Q: How does a nanobody grip a site that combines an exposed strand, whose backbone offers hydrogen bonds, with helices that mix greasy and charged side chains? That is the problem posed by this Pseudomonas toxin.

The target is: MDALFIELPAFQKHRDDYLDEDLFLSFQLELLKNPEAGDLIEETGGLRKIRFCDQRRGKGKRSGLRIIYYWWSGFDQFWLFTVYSKSDQDDLTPAQRKLFRQTLDRELNTRTHYET

The starting nanobody is: QVQLAESGGGLVQAGGSLRLSCAASGRIDKFKLMGWFRQAPGKERDFVAGIGYNPAFIYYADSVKGRFTITRDNYKNTLYLQMDSLKPEDTAVYYCKGLQPNRDLGVTRLVWGQGTLVTVSS

Predicted starting complex, target first:
Amino acid sequence: MDALFIELPAFQKHRDDYLDEDLFLSFQLELLKNPEAGDLIEETGGLRKIRFCDQRRGKGKRSGLRIIYYWWSGFDQFWLFTVYSKSDQDDLTPAQRKLFRQTLDRELNTRTHYET
Amino acid sequence: QVQLAESGGGLVQAGGSLRLSCAASGRIDKFKLMGWFRQAPGKERDFVAGIGYNPAFIYYADSVKGRFTITRDNYKNTLYLQMDSLKPEDTAVYYCKGLQPNRDLGVTRLVWGQGTLVTVSS
Repeated sequence: MDALFIELPAFQKHRDDYLDEDLFLSFQLELLKNPEAGDLIEETGGLRKIRFCDQRRGKGKRSGLRIIYYWWSGFDQFWLFTVYSKSDQDDLTPAQRKLFRQTLDRELNTRTHYET
Repeated sequence: QVQLAESGGGLVQAGGSLRLSCAASGRIDKFKLMGWFRQAPGKERDFVAGIGYNPAFIYYADSVKGRFTITRDNYKNTLYLQMDSLKPEDTAVYYCKGLQPNRDLGVTRLVWGQGTLVTVSS
């Protein structure tokens, strides 16, 4: 399976609130240049937060976006967990970190079952 | 799933020209980014040229800038690479690749063809 980006349900739910197609492509290109560009988030098992700016500068809140993702380096896949603006939230809450860690563990177990 | 198939490779003398085609089995305008890559024997894959869904986004590797031209024909569902002033170092297998989103599944896939061989003799 040649999936390069996988959008988890929270990302799919919120994507249109923050990203048009051109901005989303720009984000994807930034990750392709440097998969580890985002900062590791403690207590999540390897999730990263990347701060992303709308290069067009005329989009207001889009210039302060945060995307939570996982880089699965063994399979060259990005898992996109969620997107939000700095004005709506700064950091993940402890409850969110716990939920995302559980989500990551579940996805890893499911997908590595098919890779034996 | 859209399939890609390259054609137009062959043997050509240095200074010559060749046009590669990448035919898609479906609508090519649904790719967010398409491009050409090449791999010479024993070397890593090199980016050659790319073109975005927005046609204002066209990219070339420095080694081919001014000599190669990427175009897209949405009516024929075909991506082209016009290669002029060819050099022996352009010898490689050329691959067409595309980023294909599936919005309903929330997946972006990398789709590629089997490649077409270009040999440039001195």

A: Every structure and effect described here is computed, not measured. Numbering runs sequentially along each chain, with no antibody scheme. At the start, the binder's CDR3 loop lies along the target's N-terminal strand, while binder K32 and R103 meet acidic residues on the target's helical surface. Each candidate is built on the best design so far and compared with it.

Q: What is the verdict on T108→I, in CDR3?

A: It is predicted to be severely detrimental. Binder T108 pairs its backbone with target L4 and F5, rests against F5 and hydrogen-bonds to target Q28. With isoleucine, no reliable binding arrangement emerges. Both side chains branch near the backbone, but isoleucine is larger and has no hydroxyl, so the spot may need a compact polar group.

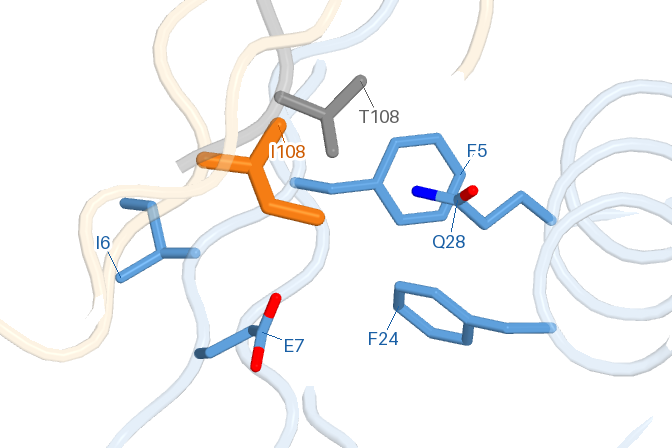
T108→I is shown near target F5, E7 and Q28, with the old side chain gray, the new one orange and target residues blue. These views use one predicted model apiece and draw its polar contacts as dashes; a bond that most other predictions lack is treated as absent in the text.

Q: Does T108→P hurt binding?

A: Yes, it is predicted to hurt badly, and the binder has no dependable pose. Proline lacks both the hydroxyl and the backbone NH, so it probably undermines the pairing with target L4 and F5 as well as the bond to target Q28. T108 stays.

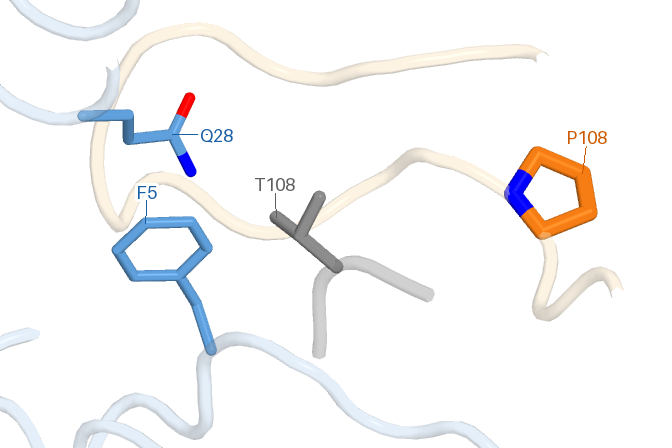
T108→P is overlaid on the earlier design's pose, beside target F5 and Q28.

Q: Suppose I claim that G106→L, also in CDR3, would impair recognition of the target. True?

A: True, predicted recognition is greatly impaired. Binder G106 makes a backbone hydrogen bond with target E7, whereas the leucine version cannot be placed with confidence. Glycine takes little room and allows unusual backbone angles, and either property could matter here.

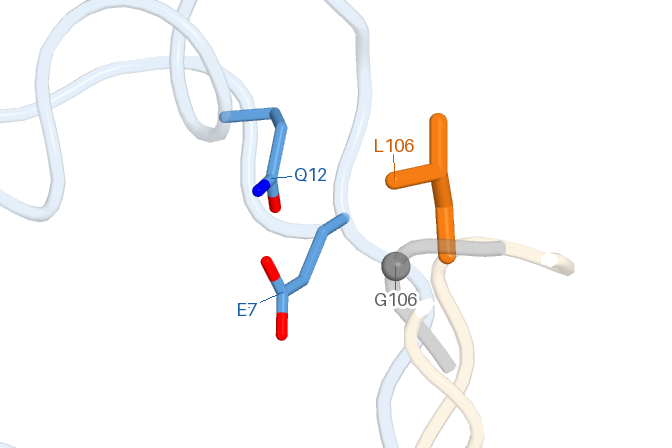
G106→L is shown with target E7 and Q12.

Q: Does K32→R, in CDR1, leave binding intact?

A: Yes, predicted binding is essentially untouched. Binder K32 lies against target E21 and forms a salt bridge with it, while arginine bridges to target D22 instead. Trading one acidic partner for its neighbor seems an even exchange, and K32 is kept.

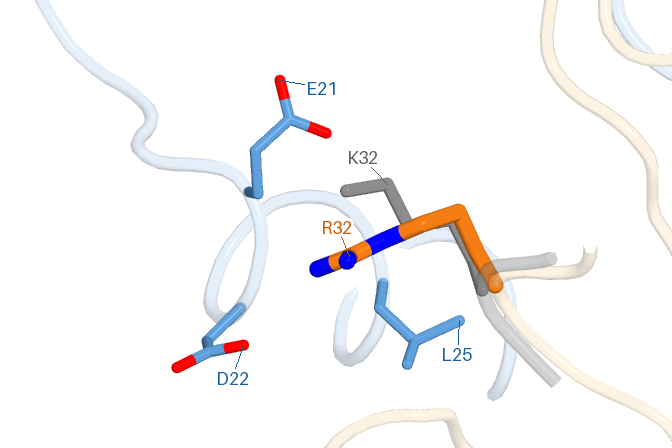
K32→R is shown with target E21, D22 and L25.

Q: What does V107→P, in CDR3, do to affinity?

A: It lowers predicted affinity sharply. Binder V107 sits against target A3, between two residues that pair with the target's backbone. The proline variant finds no convincing pose, perhaps because its ring distorts this extended stretch. The starting design remains the best so far.

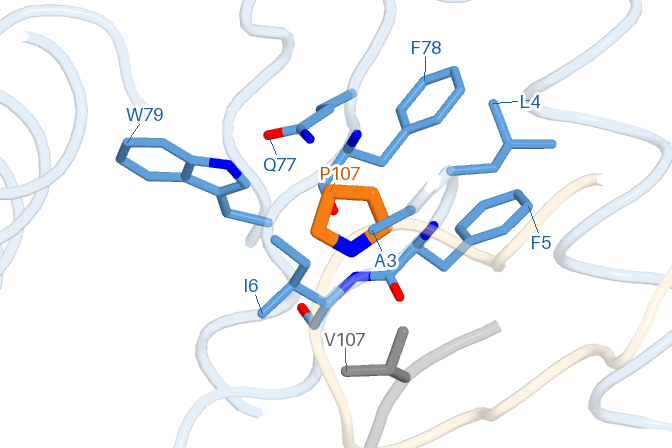
V107→P is overlaid on the earlier design's pose, near target A3, L4, F5 and I6.

Q: What is the verdict on N54→R, in CDR2?

A: It is predicted to be beneficial. Both asparagine and arginine only graze target D22, so direct contacts do not explain the gain. A positive charge near this acidic patch may help at a distance. This candidate becomes the best design so far, and R54 is carried forward.

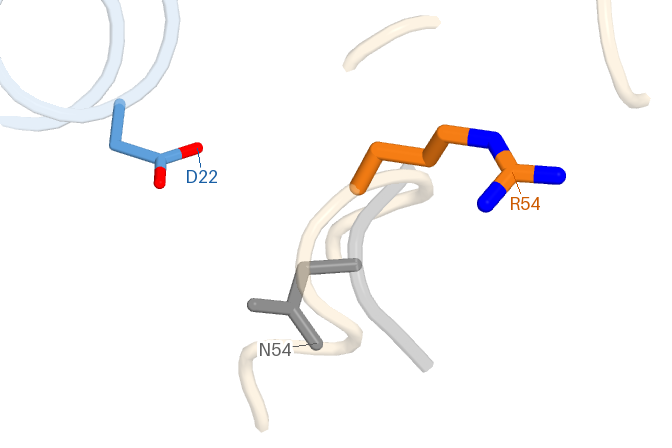
N54→R is shown with target D22.

Q: Does G106→V hurt binding?

A: Yes, the predicted damage is large. Glycine's backbone bond to target E7 gives way to an uncertain pose, as with leucine. Since the smaller valine fares badly too, this CDR3 position may tolerate very little side chain.

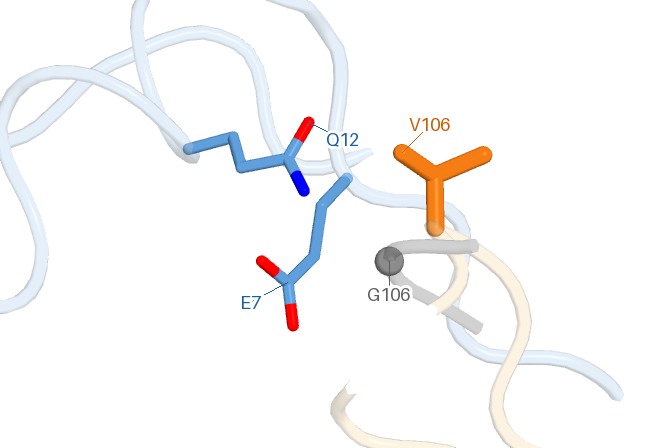
G106→V is shown with target E7 and Q12.

Q: Suppose I claim that R54→G together with V107→G would impair recognition. True?

A: True, recognition is predicted to suffer heavily. The pair removes the CDR2 charge near target D22 and the CDR3 side chain that covers target A3, and no trustworthy complex results. Two new glycines could also loosen the loops. Neither substitution can be blamed separately, and neither is kept.

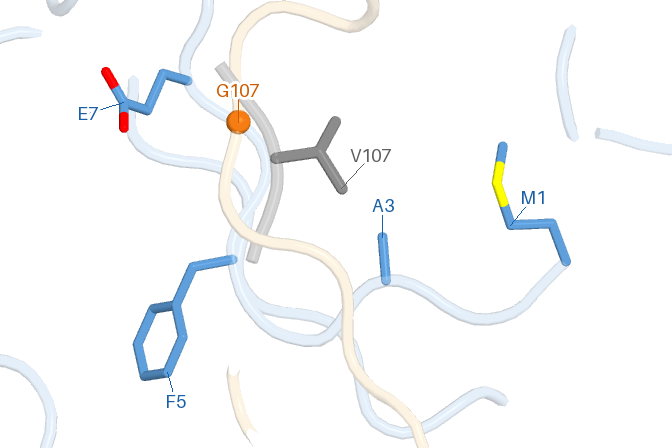
V107→G is shown with target M1, A3, F5 and E7.

Q: Does T108→Q leave binding intact?

A: No, it impairs predicted binding, though less than isoleucine or proline does. Glutamine preserves the backbone pairing with target L4 and F5, the contact with F5 and the bond to target Q28, and adds a hydrogen bond to target E7. Elsewhere, binder R45 gains a salt bridge to target D76, and binder F57 and L99 settle against target L25 and L4, respectively.

These added contacts do not account for the decline. Taken together, the substitutions at 108 suggest that polarity helps hold the pose and that threonine's compact shape fits best, so it stays.

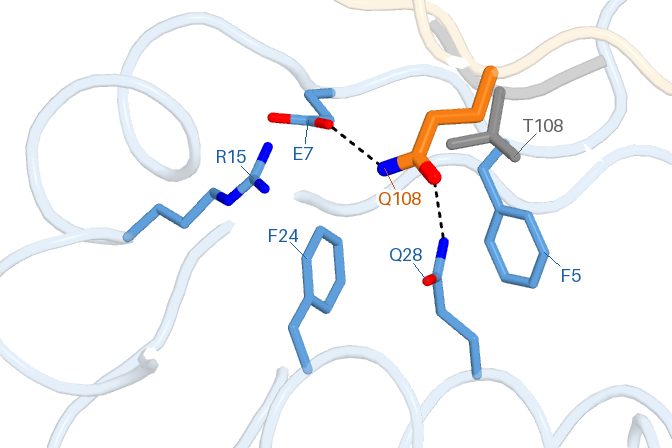
T108→Q is shown with target F5, E7, R15, F24 and Q28.

Q: What do L33→D in CDR1 and L110→A in CDR3 together do to affinity?

A: They lower predicted affinity steeply. In the best design so far, binder L33 contacts target L25 and binder L110 contacts target L4. The double variant has no well-defined pose. Putting a charge against one leucine and withdrawing bulk from another could each be costly, but their shares cannot be separated.

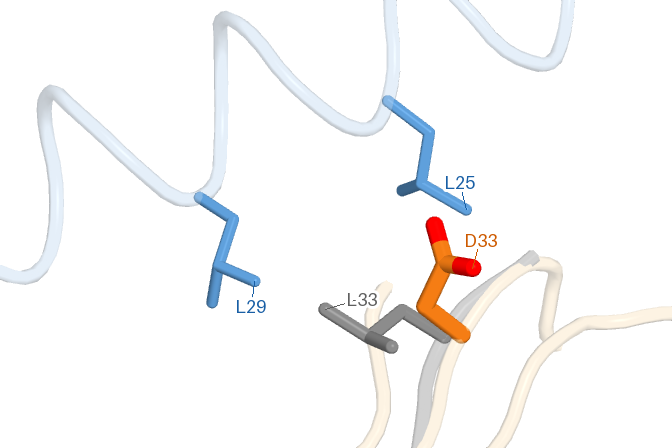
L33→D is overlaid on the earlier design's pose, beside target L25 and L29.

Q: What is the verdict on L105→Y, in CDR3?

A: It is predicted to be detrimental. Leucine and tyrosine both merely brush target Q12, so the ring gains little. Meanwhile, binder R103 loses its backbone hydrogen bond to Q12, and binder F57 shifts from target D22 to L25. The cost may come indirectly from these rearrangements, and L105 stays.

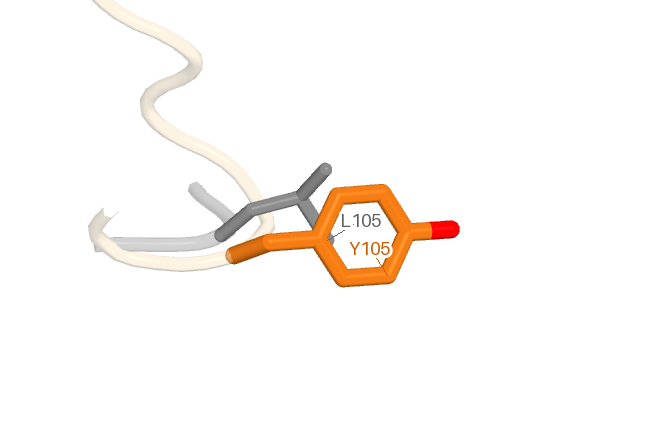
L105→Y is shown with no target residue near enough to be drawn.

Q: Does L110→K hurt binding?

A: Yes, predicted binding falls a long way. Binder L110 nestles against target L4, and with lysine the binder's placement becomes unreliable. The likely difficulty is a charged group in hydrophobic surroundings, where it would give up water without finding a partner.

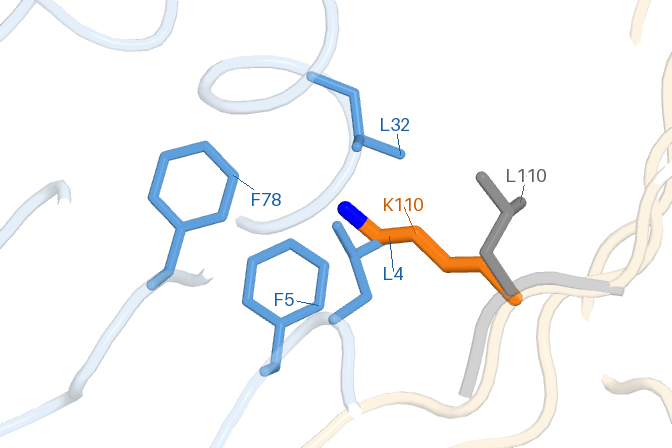
L110→K is overlaid on the earlier design's pose, near target L4, F5, L32 and F78.

Q: Suppose I claim that R54→K would impair recognition. True?

A: Not true, predicted recognition stays steady. Where arginine only skims target D22, lysine lies against it and forms a salt bridge. That closer contact brings no clear gain, which fits the idea that the positive charge matters more than its exact placement. R54 is retained.

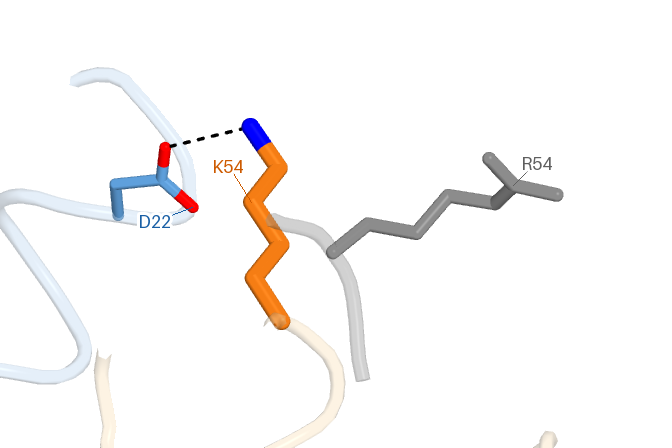
R54→K is shown with target D22.

Q: Does R54→S combined with L99→R leave binding intact?

A: No, the pair is predicted to impair it severely, leaving no credible pose. Binder L99, in CDR3, lightly touches target L4, L25 and L32, a greasy setting that seems ill-suited to arginine. Serine also removes the charge near target D22, however, so the loss cannot be assigned to either substitution alone.

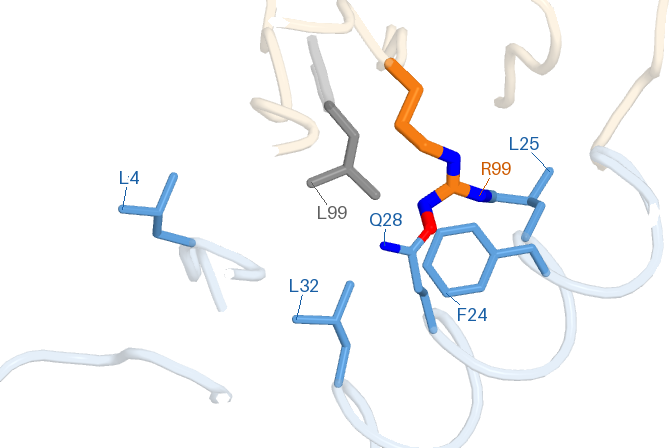
L99→R is shown with target L4, F24, L25, Q28 and L32.

Q: What does R103→V, in CDR3, do to affinity?

A: It lowers predicted affinity. Binder R103 forms salt bridges with target D16 and E21, makes a backbone hydrogen bond to target Q12 and lies against target R15 despite their like charges. Valine keeps no stable target contact, and binder V107 also loses touch with target A3. Arginine's reach and attraction to the acids apparently outweigh any repulsion, so it stays.

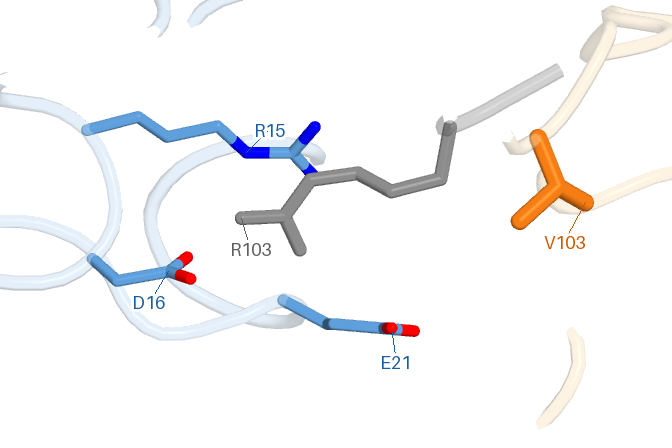
R103→V is shown with target R15, D16 and E21.

Q: What is the verdict on L110→Y?

A: It is predicted to be strongly beneficial. Leucine contacts only target L4, whereas tyrosine spreads across target D2, A3 and L4 and makes a backbone hydrogen bond with D2. The binder's framework joins in, with Q1 meeting target M1 and F47 meeting target L32 and K33, although binder R103 loses its bridge to target E21.

A broad, uncharged ring probably covers this end of the strand better than leucine, without the penalty of lysine's charge. Y110 joins R54 in the best design so far.

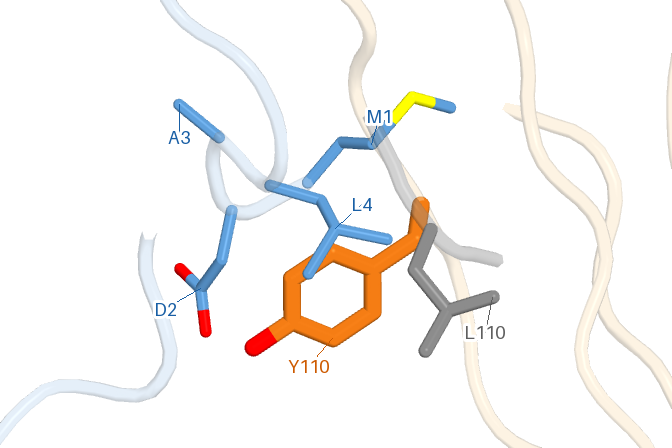
L110→Y is shown with target M1, D2, A3 and L4.

Q: Do L33→I in CDR1 and Y59→E in CDR2 together hurt binding?

A: No, they are predicted to help. Isoleucine keeps leucine's contacts with target L25, Q28 and L29. At binder position 59, tyrosine's contact with target L29 is replaced by a glutamate salt bridge to target K33, and the backbone of binder Y60 gains a hydrogen bond to that same lysine. Binder R109 loses a hydrogen bond to the backbone of target M1, and binder V111 loses its contact with M1.

The new charge pair is a plausible source of the gain, but neither substitution is tested alone. Both are carried forward.

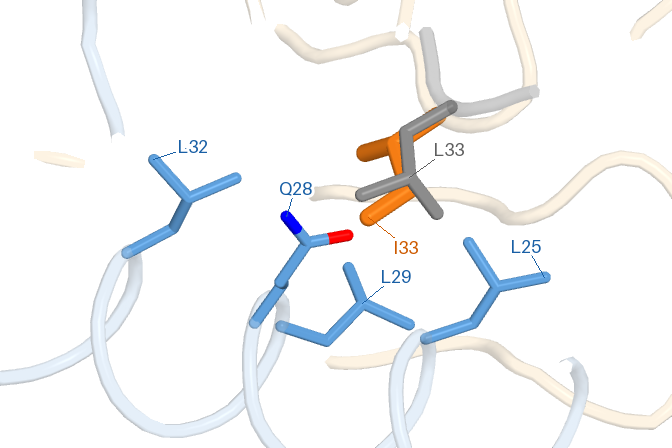
L33→I is shown with target L25, Q28, L29 and L32.

Q: Which design is best overall?

A: It is the one carrying L33→I, N54→R, Y59→E and L110→Y. Its modelled interface is confident, and its predicted binding is far better than that of the starting design.

Its sequence is: QVQLAESGGGLVQAGGSLRLSCAASGRIDKFKIMGWFRQAPGKERDFVAGIGYRPAFIEYADSVKGRFTITRDNYKNTLYLQMDSLKPEDTAVYYCKGLQPNRDLGVTRYVWGQGTLVTVSS

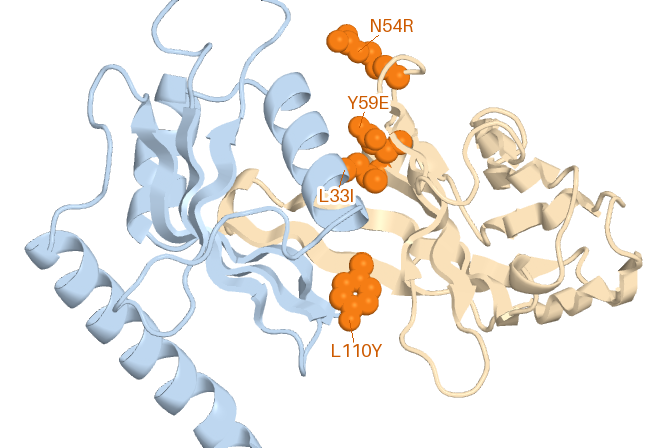
The whole final complex has the target in pale blue, the binder in pale orange and the side chains that differ from the start as orange spheres.

Q: What does this target want from a binder?

A: Above all, the predictions favor a CDR3 that pairs with the target's strand from D2 to E7. That means glycine at binder position 106, valine rather than proline at 107, a compact polar threonine at 108 and a broad tyrosine at 110. Beside the strand, the target's L4, L25, L29 and L32 are met by hydrophobic binder residues, including I33, F47 and L99.

Around that core, they favor complementary charges. Binder R103 reaches target D16, and either arginine or lysine suits position 54 near target D22, with R54 forming a salt bridge in the final model. Binder E59 and D62 both pair with target K33, though their separate value is untested.

The predictions argue against bulk at binder position 106, proline in the paired stretch, tyrosine at 105 and a short, greasy side chain at 103. Charge against the target's leucines also looks unfavorable, most clearly for lysine at 110, since the charges at 33 and 99 appear only alongside other substitutions.